An arginine on a strand of translation initiation factor IF-3 stood out at one edge of the site considered here. From it, a largely nonpolar surface ran across the neighbouring strands to a helix bearing phenylalanines. A helical minibinder of 72 residues was modelled against this surface and mutated, each mutant being compared with the best design so far, the current lead. All structures and binding effects described here were computed, not measured.

The target sequence was: MPLGDCNISTPDNKQNRKNQEIRVPRVRVIGSDGEMVGVLSRDEALAKAEEEGLDLVEIQPQADPPVCKIMDFGKFKFEQQKKANEAKKKTKQVEIKELKFRPVTDEGDYQIKLRNMRRFLEEGDKVKVNIRFRGREMSHQELGREMAARIEADLGEDIVIESRPRLEGRQMVMMIAPKKKI

The starting binder was: SSPAERRERARLVRMMPARMLELHRAFDRGKISDRAFVRLAMEYFPYSNFYEDPEPLRDFLAELERTLEALQ

In the starting model, the binder's first helix presented Phe27 and Asp28 to that arginine, target Arg28. Its second helix laid Phe37, Val38, Met42, Phe45 and Phe50 along the rest of the site.

What Asp28→Ser produced was much weaker predicted binding. The binder's aspartate had formed a salt bridge with target Arg28, and with serine in its place the binder could not be positioned reliably. A short, neutral hydroxyl probably could not stand in for the carboxylate.

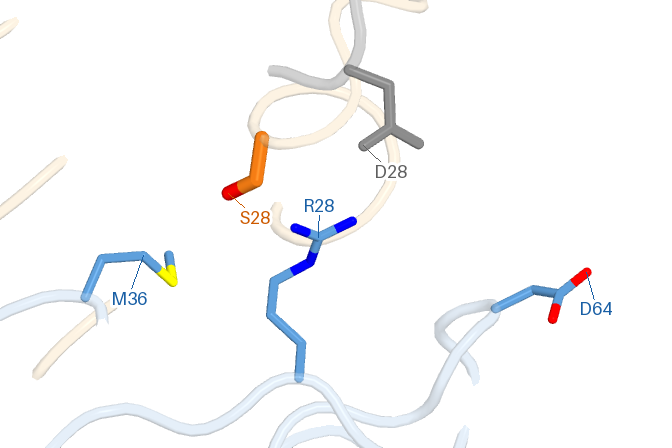
Asp28→Ser is overlaid on the earlier pose, with the old side chain gray, the new one orange, and target Arg28, Met36 and Asp64 blue. The close-ups each come from a single predicted structure, whose polar contacts are dashed; a bond that most other predictions lack is treated as absent in the text.

According to the model, Arg14→Lys + Phe37→Val lowered affinity for the target. Binder position 14 made no lasting contact in either form. Phe37 had rested against target Met36 and Val67, whereas valine only grazed Met36. Lost nonpolar packing was the likelier cause, although the mutations were not tested separately.

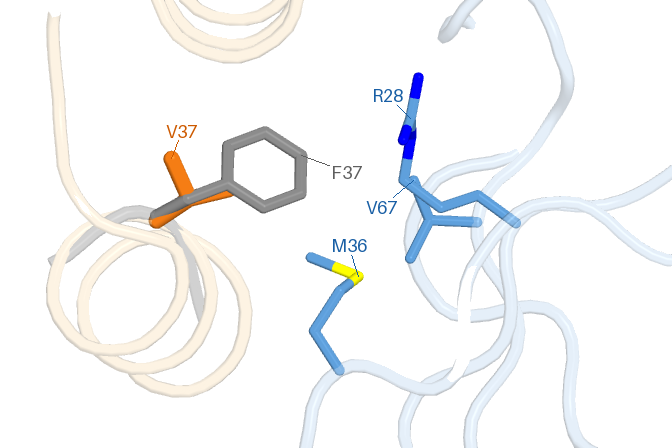
Phe37→Val is shown with target Arg28, Met36 and Val67.

Where Asp28→Arg was made, predicted affinity slipped. The acidic partner of target Arg28 became a like charge, and no dependable binding geometry emerged. Both replacements at this position pointed to a need for the salt bridge, though the contacts did not explain why arginine cost less than serine.

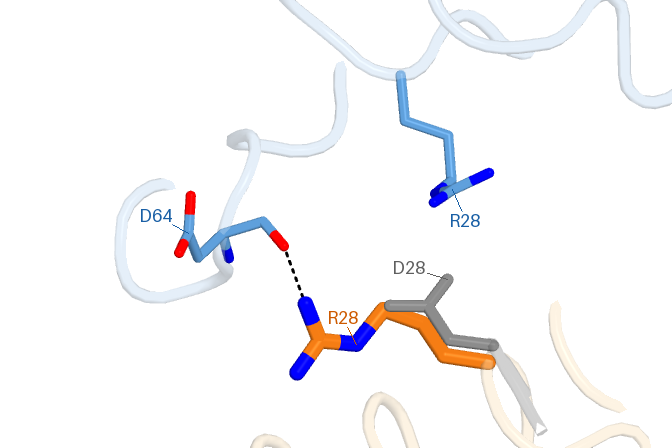
The binder's Asp28→Arg is shown with target Arg28 and Asp64.

The computed effect of Asp34→Glu was to reduce target engagement relative to the current lead. Either acid lay against target Met36, but the longer glutamate also came close to target Glu35. Repulsion between the carboxylates may have outweighed a new contact between binder Met20 and target Gln60.

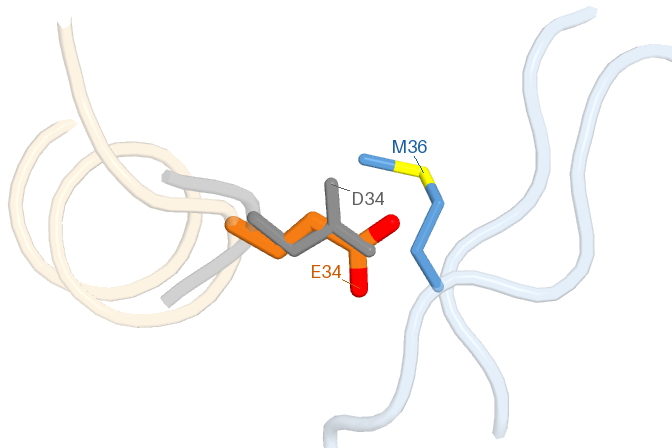
Asp34→Glu is shown beside target Met36.

With Met20→Arg + Phe50→His, the target was predicted to be held far more weakly. Binder Met20 had only brushed target Gln60, while Phe50 had nestled against Phe76, Lys77 and Gln80 on the target helix. The mutant's placement was uncertain. A smaller, more polar ring may have suited that helix poorly, but the new charge at position 20 could also have been responsible.

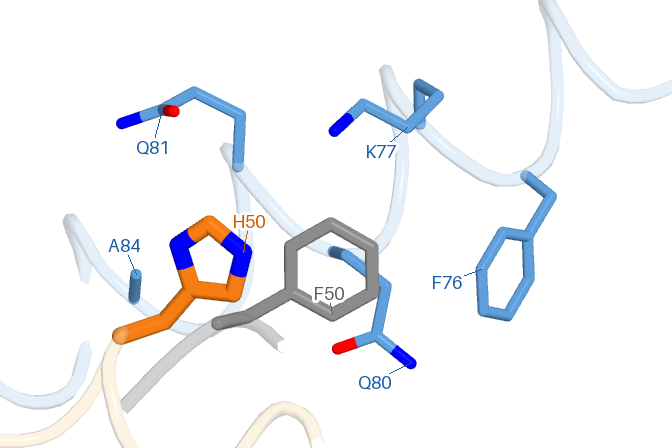
Phe50→His is shown with target Phe76, Lys77, Gln80, Gln81 and Ala84.

The predicted outcome for Phe27→Gln, set against the current lead, was a loss. The binder's ring had covered target Arg28 and Met36, and glutamine scarcely reached either. An added contact between binder Pro46 and target Phe76 did not compensate. Arginine offers a hydrocarbon stem and a flat face as well as a charge, and a polar amide was probably a poor packing partner for it.

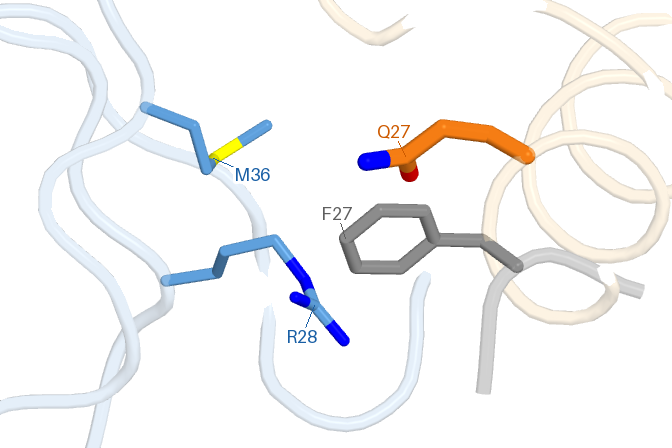
Phe27→Gln is shown with target Arg28 and Met36.

His24→Gln produced essentially unaltered binding in the model. Glutamine kept the histidine's contact with target Ala63 and added a hydrogen bond to the backbone of target Asp64. Such a bond replaces bonds to water, which may be why it brought no clear benefit. The starting design remained the current lead.

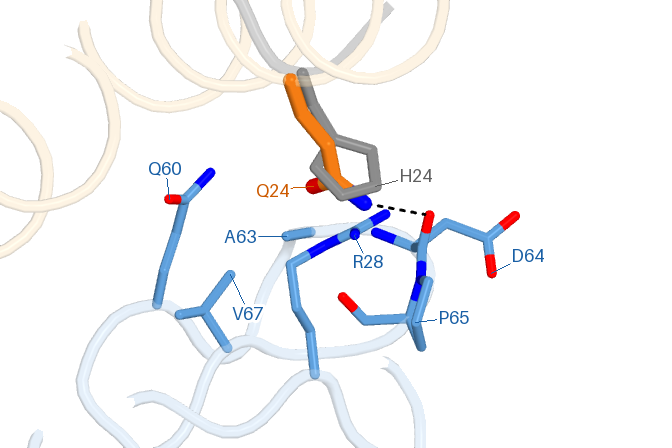
His24→Gln is shown among target Arg28, Gln60, Ala63, Asp64, Pro65 and Val67.

The model indicated that Phe37→Ile sharply lowered affinity. Without the ring that had spanned target Met36 and Val67, the binder had no well-defined place on the target. Isoleucine is also hydrophobic, so shape and reach seemed to matter here. That reading fitted the valine mutant too, although its milder loss went unexplained.

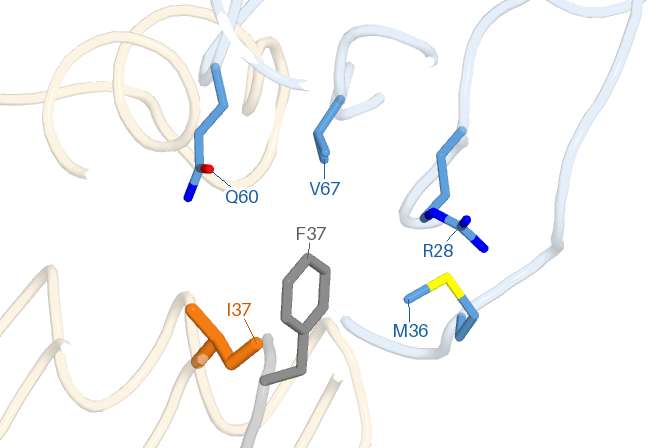
Phe37→Ile is overlaid on the earlier pose, with target Arg28, Met36, Gln60 and Val67.

Where Phe45→Lys was introduced, computed affinity fell steeply. The binder's phenylalanine had sat among target Asn16, Ile59, Phe73 and Phe76, and the mutant gave no trustworthy model of the complex. Burying a charge in this mostly nonpolar pocket would presumably have cost the lysine its surrounding water while also sacrificing the aromatic packing.

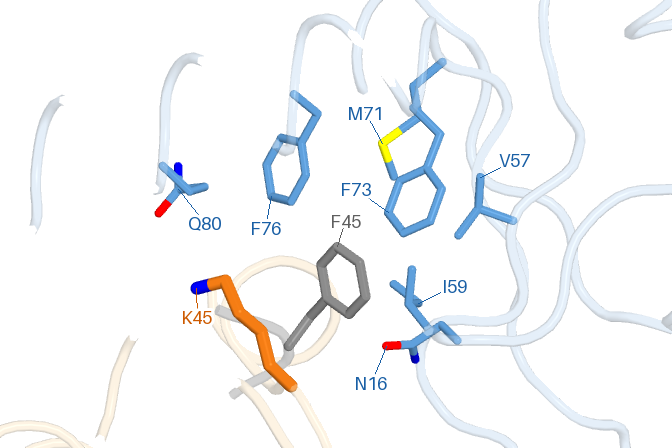
Phe45→Lys is overlaid on the earlier pose, with target residues including Asn16, Ile59, Phe73 and Phe76.

The effect of Phe37→Asn + Phe45→Tyr was greatly reduced predicted engagement. Asparagine removed the binder's ring from target Met36 and Val67, tyrosine added a hydroxyl to the ring facing target Ile59, Phe73 and Phe76, and the binder could no longer be placed with confidence. Given the earlier results at position 37, asparagine alone might have accounted for the loss, so tolerance for tyrosine remained unknown.

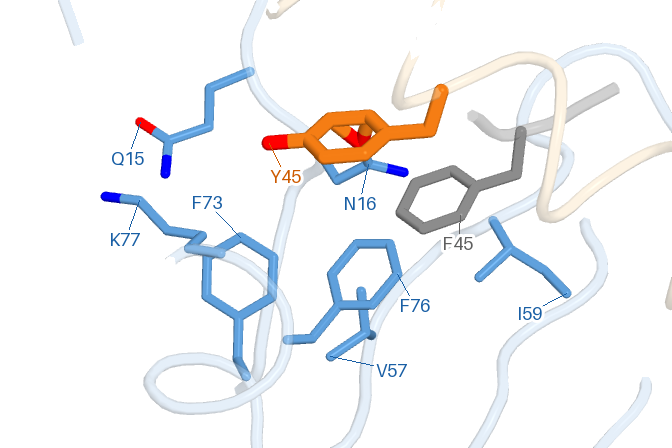
Phe45→Tyr is shown with target residues including Asn16, Val57, Ile59, Phe73 and Phe76.

With Asp34→Glu + Ser48→Arg, the target was expected to be held more tightly. Binder Ser48 had lacked a steady partner, but the longer arginine donated a hydrogen bond to the backbone of target Asp12. Binder Glu34 still met target Met36, now without the close approach to Glu35, and binder Met20 and Pro46 gained contacts with target Gln60 and Phe76, respectively. Because Asp34→Glu alone had been unfavourable, the arginine probably supplied the gain, by itself or together with the glutamate. Both mutations were carried forward in the current lead.

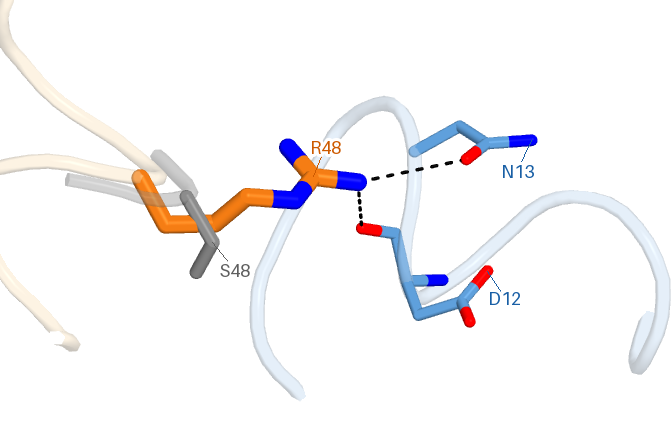
Ser48→Arg is shown with target Asp12 and Asn13.

The computed outcome for Phe27→Leu, compared with this new lead, was a gain. Leucine gave up target Met36 but stayed against target Arg28, which binder His24 now touched as well. Elsewhere, binder Phe45 lost a contact with target Val57. Taken with the glutamine mutant, this suggested that position 27 needed nonpolar bulk beside the arginine but not necessarily a ring. Leu27 joined the current lead.

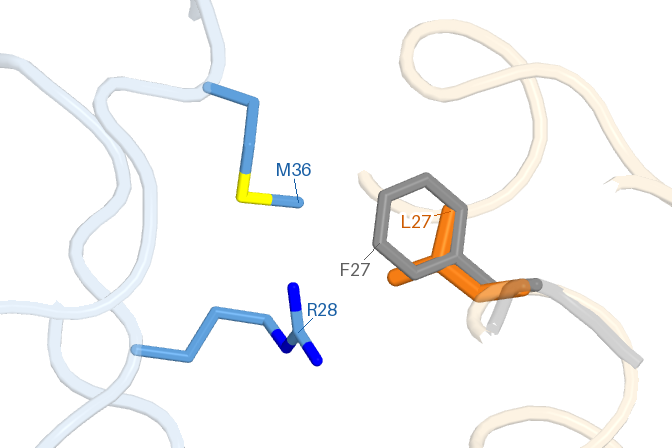
Phe27→Leu is shown with target Arg28 and Met36.

What Tyr51→Glu yielded was far weaker modelled binding. The tyrosine, in a binder loop, had leaned on target Ala84, whereas glutamate found no stable partner. The salt bridge from binder Glu52 to target Lys88 also disappeared, as did the contact between binder Met42 and target Phe76. Binder Met20 gained a backbone hydrogen bond to target Gln60, and Phe45 reached target Val57 and Met71, but these did not make up the difference. The tyrosine may have steadied the loop against the target helix.

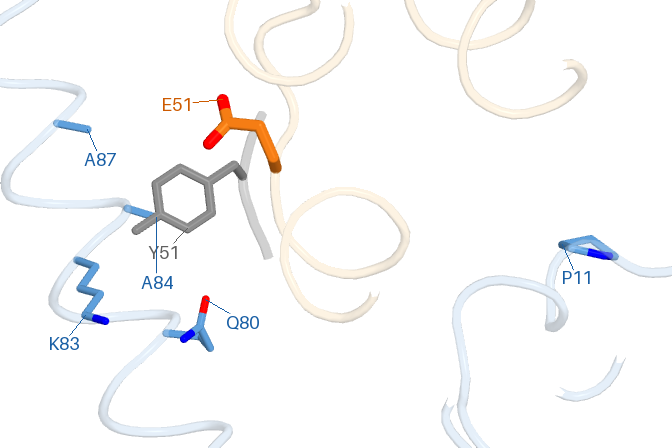
Tyr51→Glu is shown with target Pro11, Gln80, Lys83, Ala84 and Ala87.

By the model's account, Val38→Lys greatly lowered affinity. The valine, on the binder's second helix, had fitted against target Ile30, and no reliable arrangement was found once it was replaced. A long, charged side chain was probably ill suited to that small hydrophobic contact.

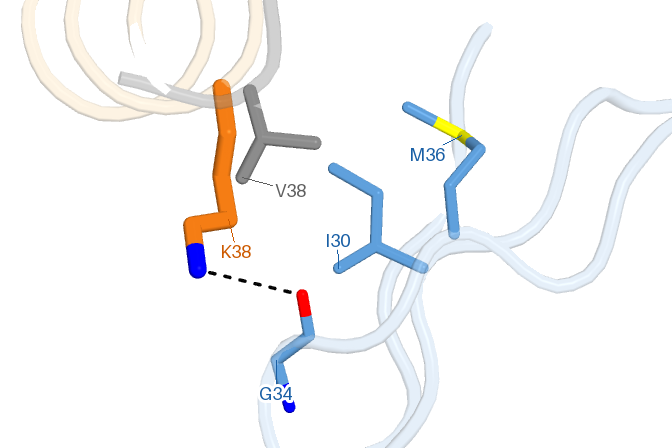
Val38→Lys is shown with target Ile30, Gly34 and Met36.

Where Val13→His was made, predicted affinity dropped sharply. Neither residue at this position in the binder's first helix touched the target consistently, and binder Met20 even gained a backbone hydrogen bond to target Gln60. The contacts did not explain the loss, though an effect on the binder's own fold was possible.

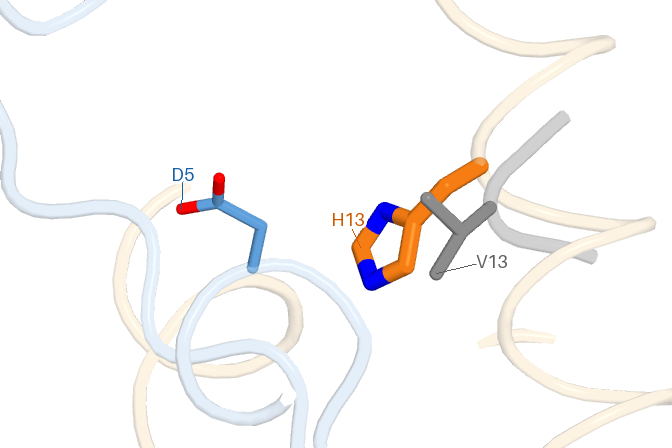
Val13→His is shown with target Asp5.

The modelled effect of Pro17→Glu was improved engagement relative to the current lead. The binder's proline had rested on target Gln62, which glutamate only skimmed. Binder Leu21, however, now settled against target Gln62 and Ala63, and Met20 exchanged its packing against target Gln60 for a backbone hydrogen bond. Binder His24 and Phe50 lost their packing against target Arg28 and Phe76, respectively. Since proline interrupts helical hydrogen bonding, its removal may have let the first helix seat itself better along the target loop. The mutation was kept.

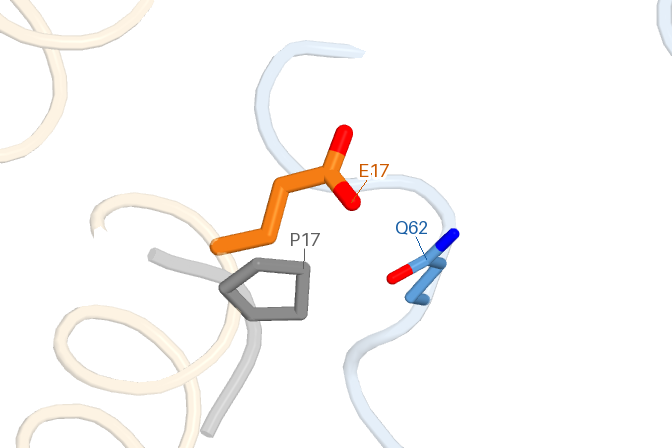
Pro17→Glu is shown beside target Gln62.

The best design overall thus carried Pro17→Glu + Phe27→Leu + Asp34→Glu + Ser48→Arg. It was predicted to bind far better than the starting binder, and its interface was modelled with confidence.

Its sequence was: SSPAERRERARLVRMMEARMLELHRALDRGKISERAFVRLAMEYFPYRNFYEDPEPLRDFLAELERTLEALQ

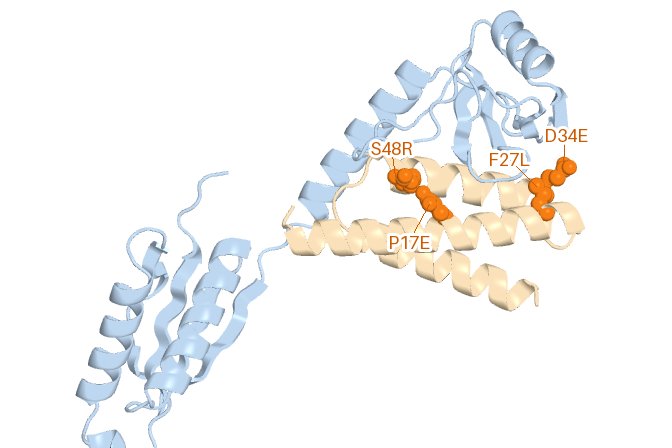
The final complex is shown with the target pale blue, the binder pale orange, and the side chains that differ from the start as orange spheres.

Taken together, the predictions favoured a hydrophobic ridge on the binder's second helix. It comprised an aromatic ring at position 37 over target Met36 and Val67, a compact nonpolar residue at 38 against target Ile30, and phenylalanine at 45 among target Val57, Ile59, Phe73 and Phe76. Binder Met42 lay along the same ridge but was never varied. Tyrosine at 51, and less certainly phenylalanine at 50, extended the interface along the target helix.

At target Arg28, the models favoured an acid at binder position 28 to pair with the charge and a nonpolar neighbour at 27, where leucine outdid phenylalanine. Position 24 accepted histidine or glutamine. Glutamate was preferred to proline at 17, and a long hydrogen-bond donor appeared useful at 48, although its partner shifted from target Asp12 to Gln15 in the final design.

The predictions argued against removing the acid at binder position 28, placing lysine at 38 or 45, trading the ring at 37 for a branched side chain, or putting glutamine at 27 or glutamate at 51. Lengthening the acid at 34 was unfavourable on its own. They also favoured keeping binder Val13, which mattered despite having no steady contact with the target.